# Side-chain requirements of a minibinder against galectin

The target is galectin from Boreoeutheria, with the sequence: MSGRYNVPYRTLVPEGFGVGTVMIVRGVVHTRADRFYINLLCSDDPGSETVLHFNPRLDESTVVFNTLKCGEWGPEERGLGIPFQRGQKFHLLLVASKRGFKVVVADSEYHHFVYRLPPERARLLEIGGDVQLELVEIF

The starting design is a 73-residue minibinder: MSEEEVKRVLRKILRLIAEKDDDLAVGFAIEVRDLYVAGDYELVRRLLEFLEENPAADGAERYRQAKSFLESQ

Structure prediction before any mutation:
Amino acid sequence: MSGRYNVPYRTLVPEGFGVGTVMIVRGVVHTRADRFYINLLCSDDPGSETVLHFNPRLDESTVVFNTLKCGEWGPEERGLGIPFQRGQKFHLLLVASKRGFKVVVADSEYHHFVYRLPPERARLLEIGGDVQLELVEIF
Amino acid sequence: MSEEEVKRVLRKILRLIAEKDDDLAVGFAIEVRDLYVAGDYELVRRLLEFLEENPAADGAERYRQAKSFLESQ
């Protein structure tokens, strides 16, 4: 099993992150983490729209969700509490469902982010910030 | 099955299940995630081979087949 990922981690999603796509992430939050993020991007261009910005903020004890559309961030959505702890291993599942992205941490659905841009346009994954990655798989 | 074939088949099955019921798709994805995290890649391969060898009419039947297979292991 691959045990090494360079952070920030970037990989193509050639068919897009459309309905039915699933991502599995196993990682460890840094012991002094402030924030980490998962971005589903339309391209690697500097002005790329961001279909999903998923941003756990340990320093604010919440997770912020947003979309960058037409050069502008939309309204922030914040999940209830935060299912991550500094120094903690986590198991994340991201599912592109019919109406939005469902985020599952451990065995509980944490949040459902209704699509603001078509999910199939997300063709590049980026994970960065105060996180160590152990497994990243997209199906 | 190769790793690439595993991913292709898994995506096909998830799409079929999700077309029927998003909650079933999440449930199936949790099962697959737990196998991957535990390093049970061979069981994932056997599950997918079983599902490919036993076609189903829709995603709900596909999900039931997967659960039954895993419970028998």

All structures and all effects of sequence changes described here are computed predictions, not measurements.

## Helix 1 and the surface around target F139

L10R, when placed in the starting design, is predicted to shift binding very unfavorably. Binder L10, in helix 1, rests against the ring of target F139, whereas the arginine variant cannot be placed reliably on the target. A charged group is probably costly to bury at this nonpolar site. The starting design remains the running best.

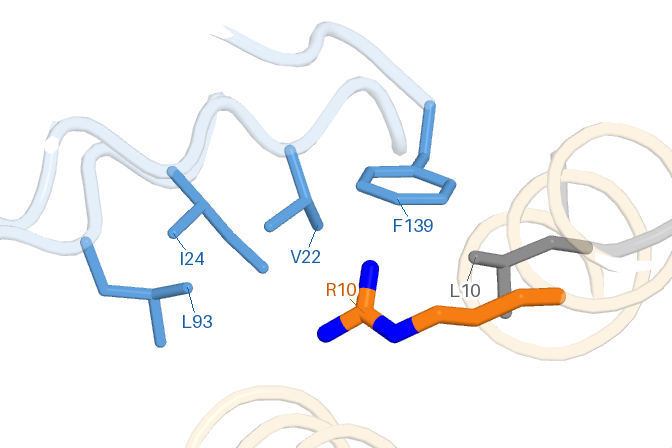
L10R is shown with the old side chain in gray, the new one in orange, and target V22, I24, L93 and F139 in blue. The close-ups each come from a single predicted structure, whose polar contacts are dashed; a bond that most other predictions lack is treated as absent in the text.

With L14R installed, the design is expected to prove an inferior binder, so leucine stays. One turn further along helix 1, L14 contacts target V22. Arginine instead lies against target G20 and T21 and hydrogen-bonds to the backbone of target G20 and F139. These gains apparently do not repay the lost hydrophobic contact, and binder R11 and D23 also give up polar interactions.

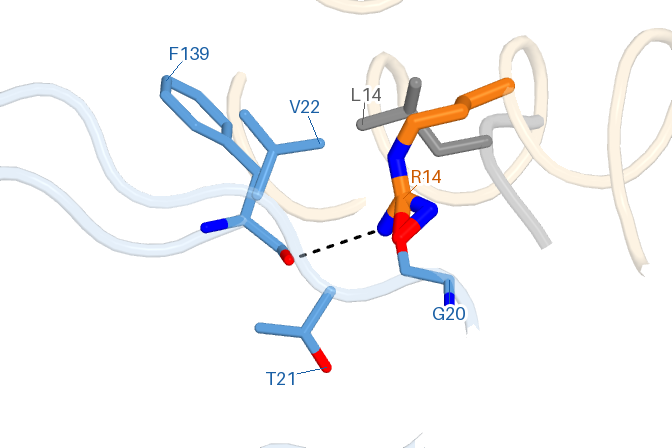
L14R is shown beside target G20, T21, V22 and F139.

## The edges of the interface

For D22E, the predicted binding outlook is positive, and this variant becomes the running best. At the start of helix 2, either acid contacts target loop residues S97 and K98 and hydrogen-bonds to the K98 backbone, so the local contacts do not explain the gain. The longer side chain may let the helix settle differently, since binder V32 now meets target F139 and binder R33 bonds to the backbone of target H91.

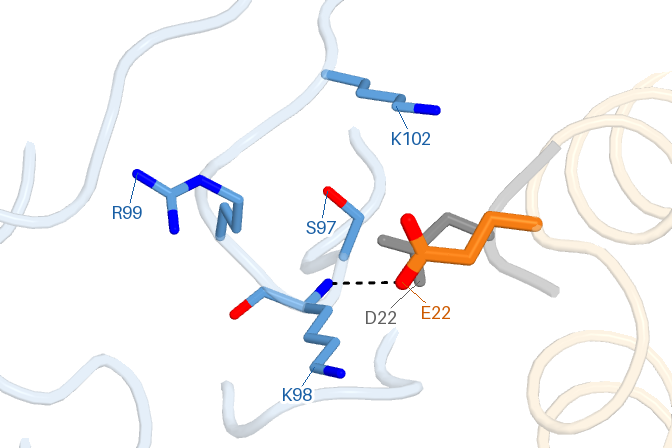
D22E is shown beside target S97, K98, R99 and K102.

Assuming the binder acquires E3R/V37A, the modelled complex is less stable, and the pair is dropped. In helix 1, R3 turns a like-charge approach to target E137 into a salt bridge. In helix 2, A37 makes a backbone hydrogen bond to target R26 but lacks valine's packing against target R26 and H91. The lost packing may outweigh the improved charge pairing, although neither substitution is tested alone.

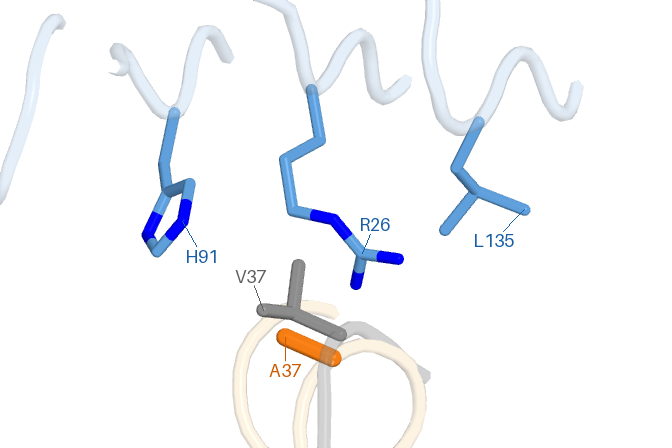
V37A is shown beside target R26, H91 and L135.

R11L/E22S, compared with the running best, is predicted to reduce affinity sharply. Leucine cannot form the salt bridge from binder R11, in helix 1, to target E15, and serine has less reach than glutamate toward target S97 and K98. No dependable bound arrangement emerges, and either loss could be responsible.

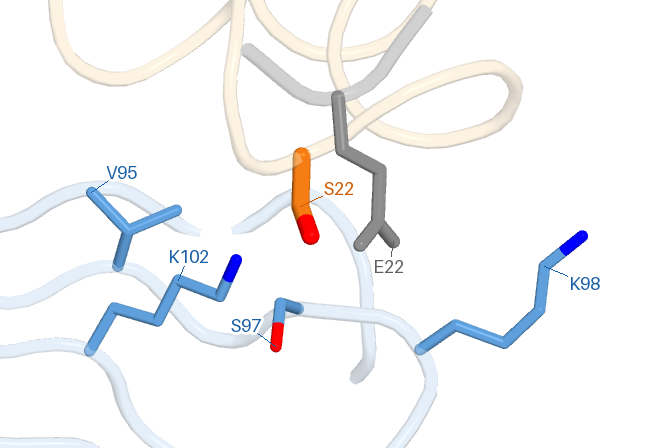
E22S is shown beside target V95, S97, K98 and K102.

Carrying K7Y/I30L, the binder forms a predicted interaction far weaker than that of the running best. In helix 1, K7 pairs with target E137 and lies against target F139, while I30 in helix 2 contacts target V104. Tyrosine removes the charge and leucine changes the side-chain branching, but the variant's placement is too uncertain to show which matters.

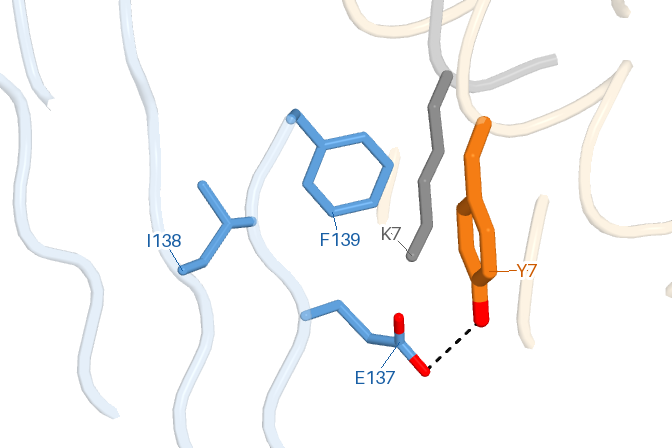
K7Y is shown beside target E137, I138 and F139.

## Helices 2 and 3 and the target's strands

V44A, when placed in the running best, shifts computed binding very unfavorably. Neither residue at this helix 3 position makes lasting contact with the target, yet binder A29, I30 and V32 lose their contacts with target L93, V104 and F139, respectively. Valine may support the binder's own fold and so hold helix 2 in position.

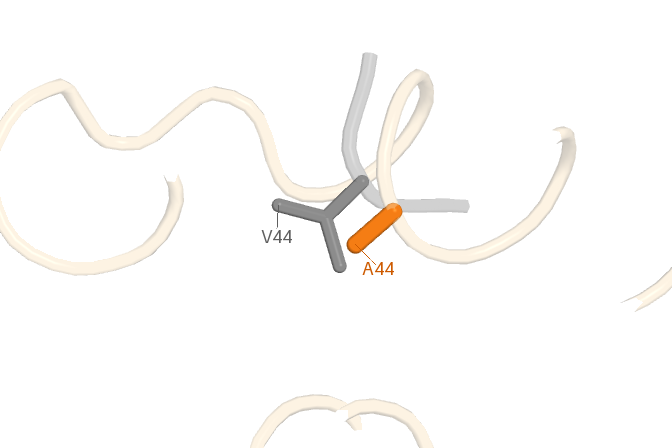
V44A is shown with the old binder laid onto the new pose and no target residue near enough to draw.

With A29L installed, the design is expected to be a much poorer binder. The methyl group of A29, in helix 2, sits against target V22 and L93, and the leucine variant has no well-defined binding mode. Although leucine suits a hydrophobic surface chemically, there is probably too little room for it here.

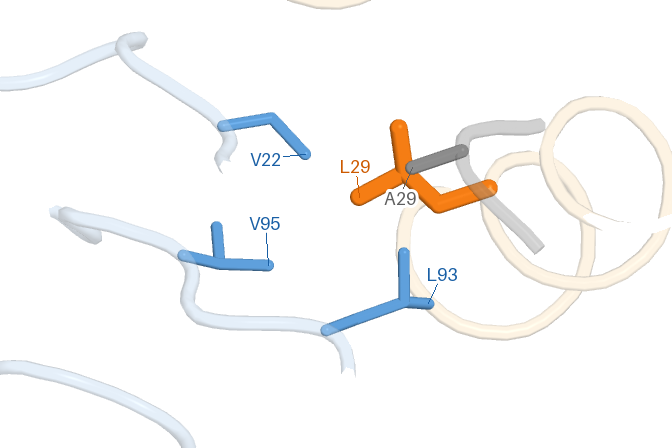
A29L is shown beside target V22, L93 and V95.

The predicted binding outlook for R11P/A29Y is strongly negative. Proline removes the side chain that meets target E15 and F139 and may distort helix 1, while tyrosine puts a large ring where alanine fits against target V22 and L93. The complex cannot be modelled with confidence. Crowding would agree with A29L, but the proline could also account for the result.

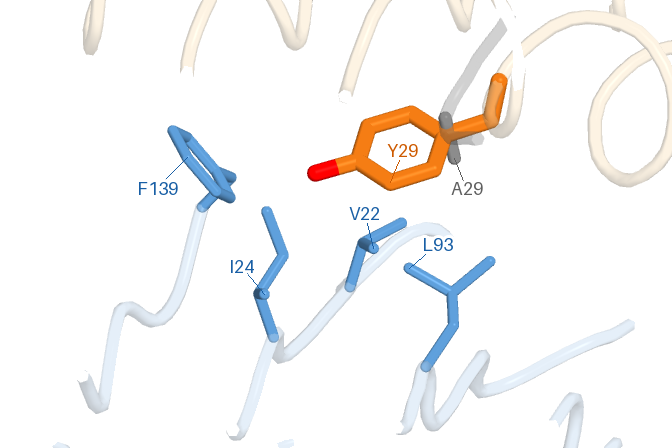
A29Y is shown beside target V22, I24, L93 and F139.

If the binder acquires R33L, the complex is predicted to be far less stable. From helix 2, R33 lies against target I24, H91 and A106, hydrogen-bonds to the H91 and A106 backbones, and forms a salt bridge with target D107. Leucine keeps the contact with target I24 and meets target L135 and F139, but this nonpolar packing seems a poor replacement for the polar network.

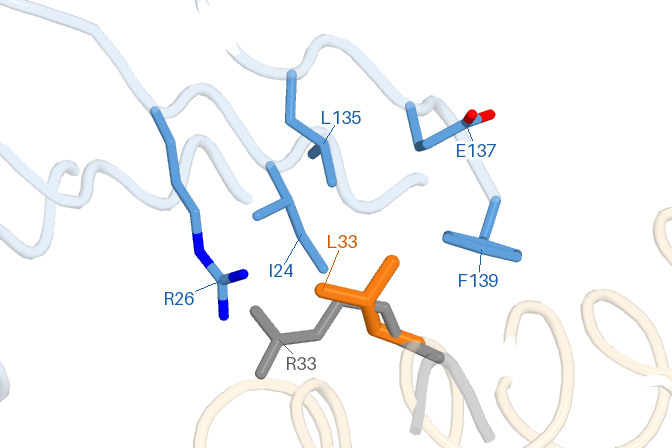
R33L is shown beside target I24, R26, L135, E137 and F139, with the old binder laid onto the new pose.

Relative to the running best, K7W/Y41D is predicted to lower affinity greatly. Tryptophan cannot reproduce the salt bridge from binder K7 to target E137, and aspartate puts a charge in helix 3 where Y41 only grazes target L135. As with K7Y/I30L, no reliable docking results, which suggests a role for the lysine without isolating it.

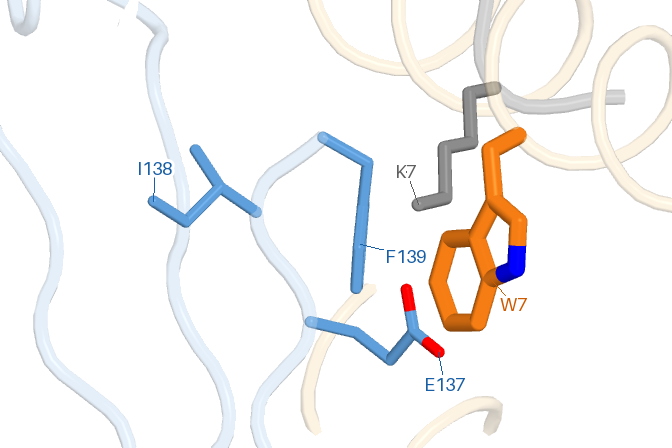
K7W is shown beside target E137, I138 and F139.

Carrying R33K, the binder makes a much weaker modelled interaction than the running best does. Lysine preserves the salt bridge to target D107 and contacts target I24 and L93, but the hydrogen bonds to the backbone of target H91 and A106 disappear. Positive charge alone thus appears insufficient, probably because arginine's broad guanidinium group can bridge sites that a single amine cannot.

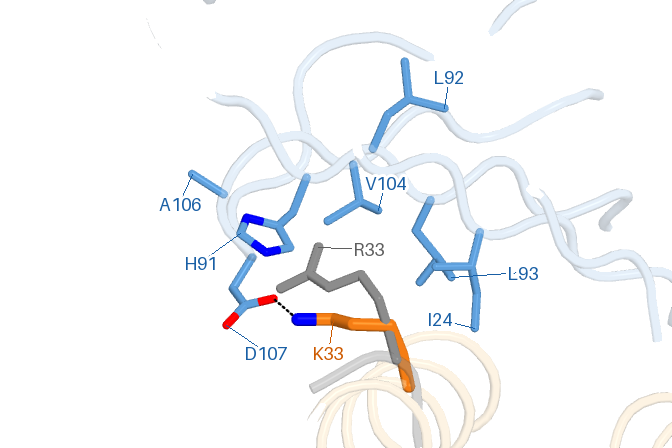
R33K is shown beside target I24, H91, L93, A106 and D107.

Y41F, when placed in the running best, leaves predicted binding about where it was and is not carried forward. Removing the hydroxyl from this helix 3 residue ends its marginal contact with target L135, with no contact changes elsewhere. The hydroxyl seems to contribute little.

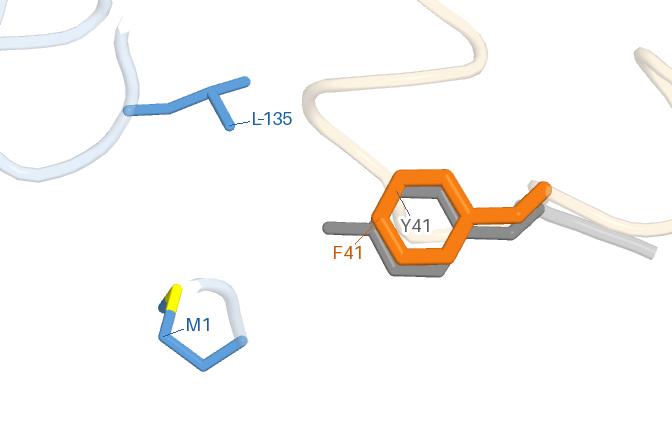
Y41F is shown beside target M1 and L135.

With E22S/Y41V installed, the design is expected to prove a markedly inferior binder. Binder S22 only brushes target S97 and loses glutamate's hold on target K98, while binder V41 has no persistent target partner. Helix 2 also loses the contacts of A29 with target L93 and I30 with target V104. Both variants containing E22S fare badly, but loss of the ring at binder position 41 may contribute here.

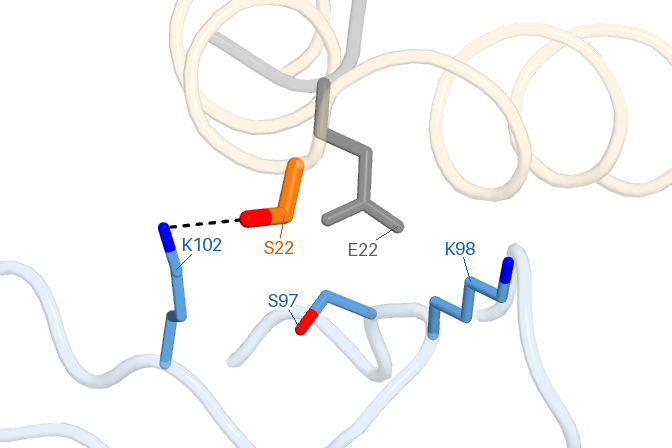
E22S is shown beside target S97, K98 and K102.

For R33F, the computed binding outlook is strongly negative. Phenylalanine offers neither a charge for target D107 nor side-chain hydrogen bonds for the backbone of target H91 and A106, and the variant finds no convincing position on the target. A large, flat side chain apparently cannot stand in for arginine.

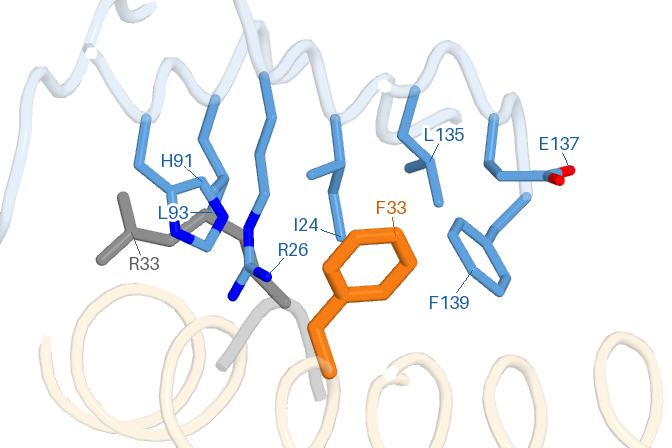
R33F is shown beside target I24, R26, H91, L93 and F139.

## Helices 1 and 2 around target V22, I24 and F139

Assuming the binder acquires L10F/K20Q, the complex is predicted to be more stable, and both helix 1 substitutions join D22E in the running best. Binder F10 keeps leucine's contact with target F139 and also reaches target V22, which binder L14 no longer touches. Binder K7 gains a hydrogen bond to the backbone of target I138, and binder E22 a salt bridge with target K102. Neither residue at binder position 20 steadily engages the target, so the ring is the likelier cause, although no variant separates the two.

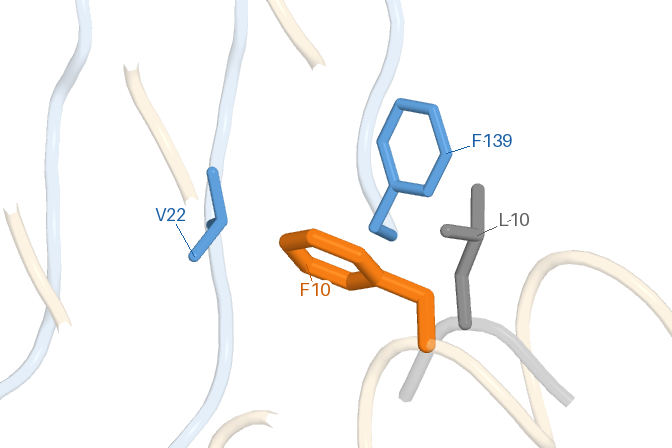
L10F is shown beside target V22 and F139.

R33H, compared with the new running best, is predicted to reduce affinity severely. Like leucine, histidine settles against target I24, L135 and F139, without arginine's bonds to target H91, A106 and D107. It is shorter and mostly uncharged at neutral pH, which plausibly explains their absence. Binder F10 also loses contact with target V22.

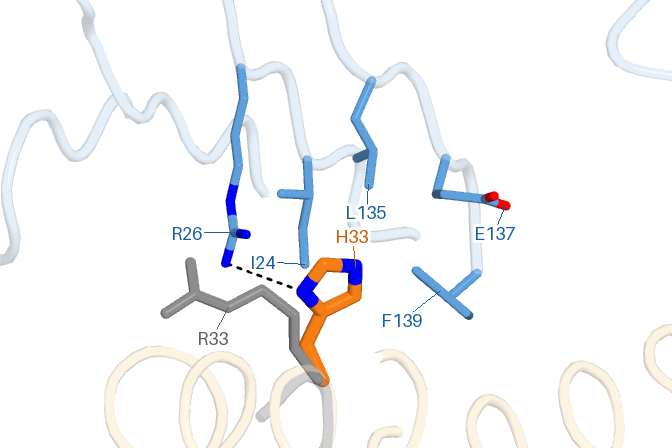
R33H is shown beside target I24, R26, L135, E137 and F139, with the old binder laid onto the new pose.

Carrying V32L/L48A, the binder forms a weaker predicted interaction than the running best does, and the pair is not kept. In helix 2, L32 reaches target F139, which V32 no longer steadily touches, while position 48 in helix 3 has no regular target contact before or after. Binder K7 loses its contacts with target I138, and binder F10 its contact with target V22. Added bulk at the interface or a cavity within the binder could be displacing helix 1.

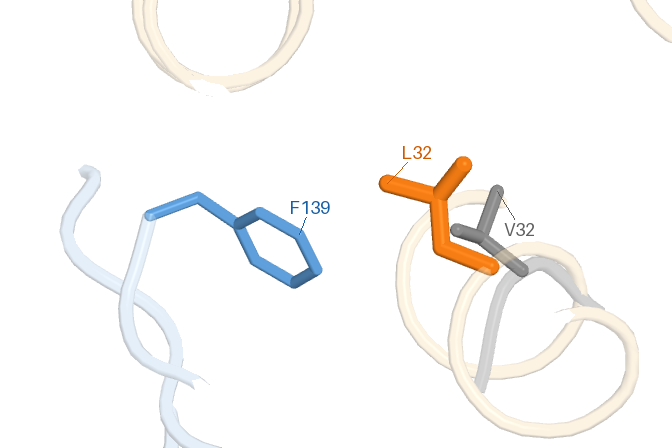
V32L is shown beside target F139.

## The interface as a whole

The best design overall carries L10F/K20Q/D22E. It is predicted to bind far better than the starting design, and its interface is modelled with confidence.

Its sequence is: MSEEEVKRVFRKILRLIAEQDEDLAVGFAIEVRDLYVAGDYELVRRLLEFLEENPAADGAERYRQAKSFLESQ

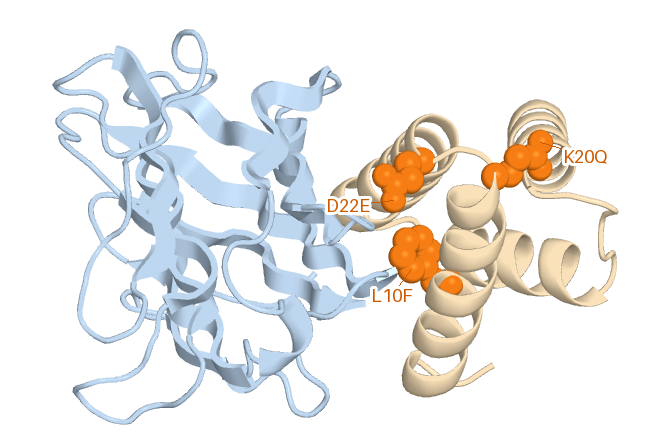
The final complex is shown with the target in pale blue, the binder in pale orange, and the side chains that differ from the start as orange spheres.

The predictions favor a binder that covers the target's hydrophobic strand residues and secures them with surrounding polar contacts. The clearest preference is for arginine at binder position 33, which links target D107 with the backbone of target H91 and A106. Leucine, lysine, phenylalanine and histidine all fall far short there. Binder position 29 favors a small residue against target L93, and binder position 22 favors glutamate beside target K98 and K102. Binder position 10 suits a large hydrophobic residue over target V22 and F139, with phenylalanine faring best, though only tested alongside K20Q.

Paired substitutions give more tentative support to keeping binder K7 near target E137, binder R11 on target F139, binder I30 on target V104 and binder V37 beside target R26. The predictions argue against arginine at binder positions 10 and 14, added bulk at 29, and trimming binder V44 to alanine, even though that residue makes no lasting contact with the target.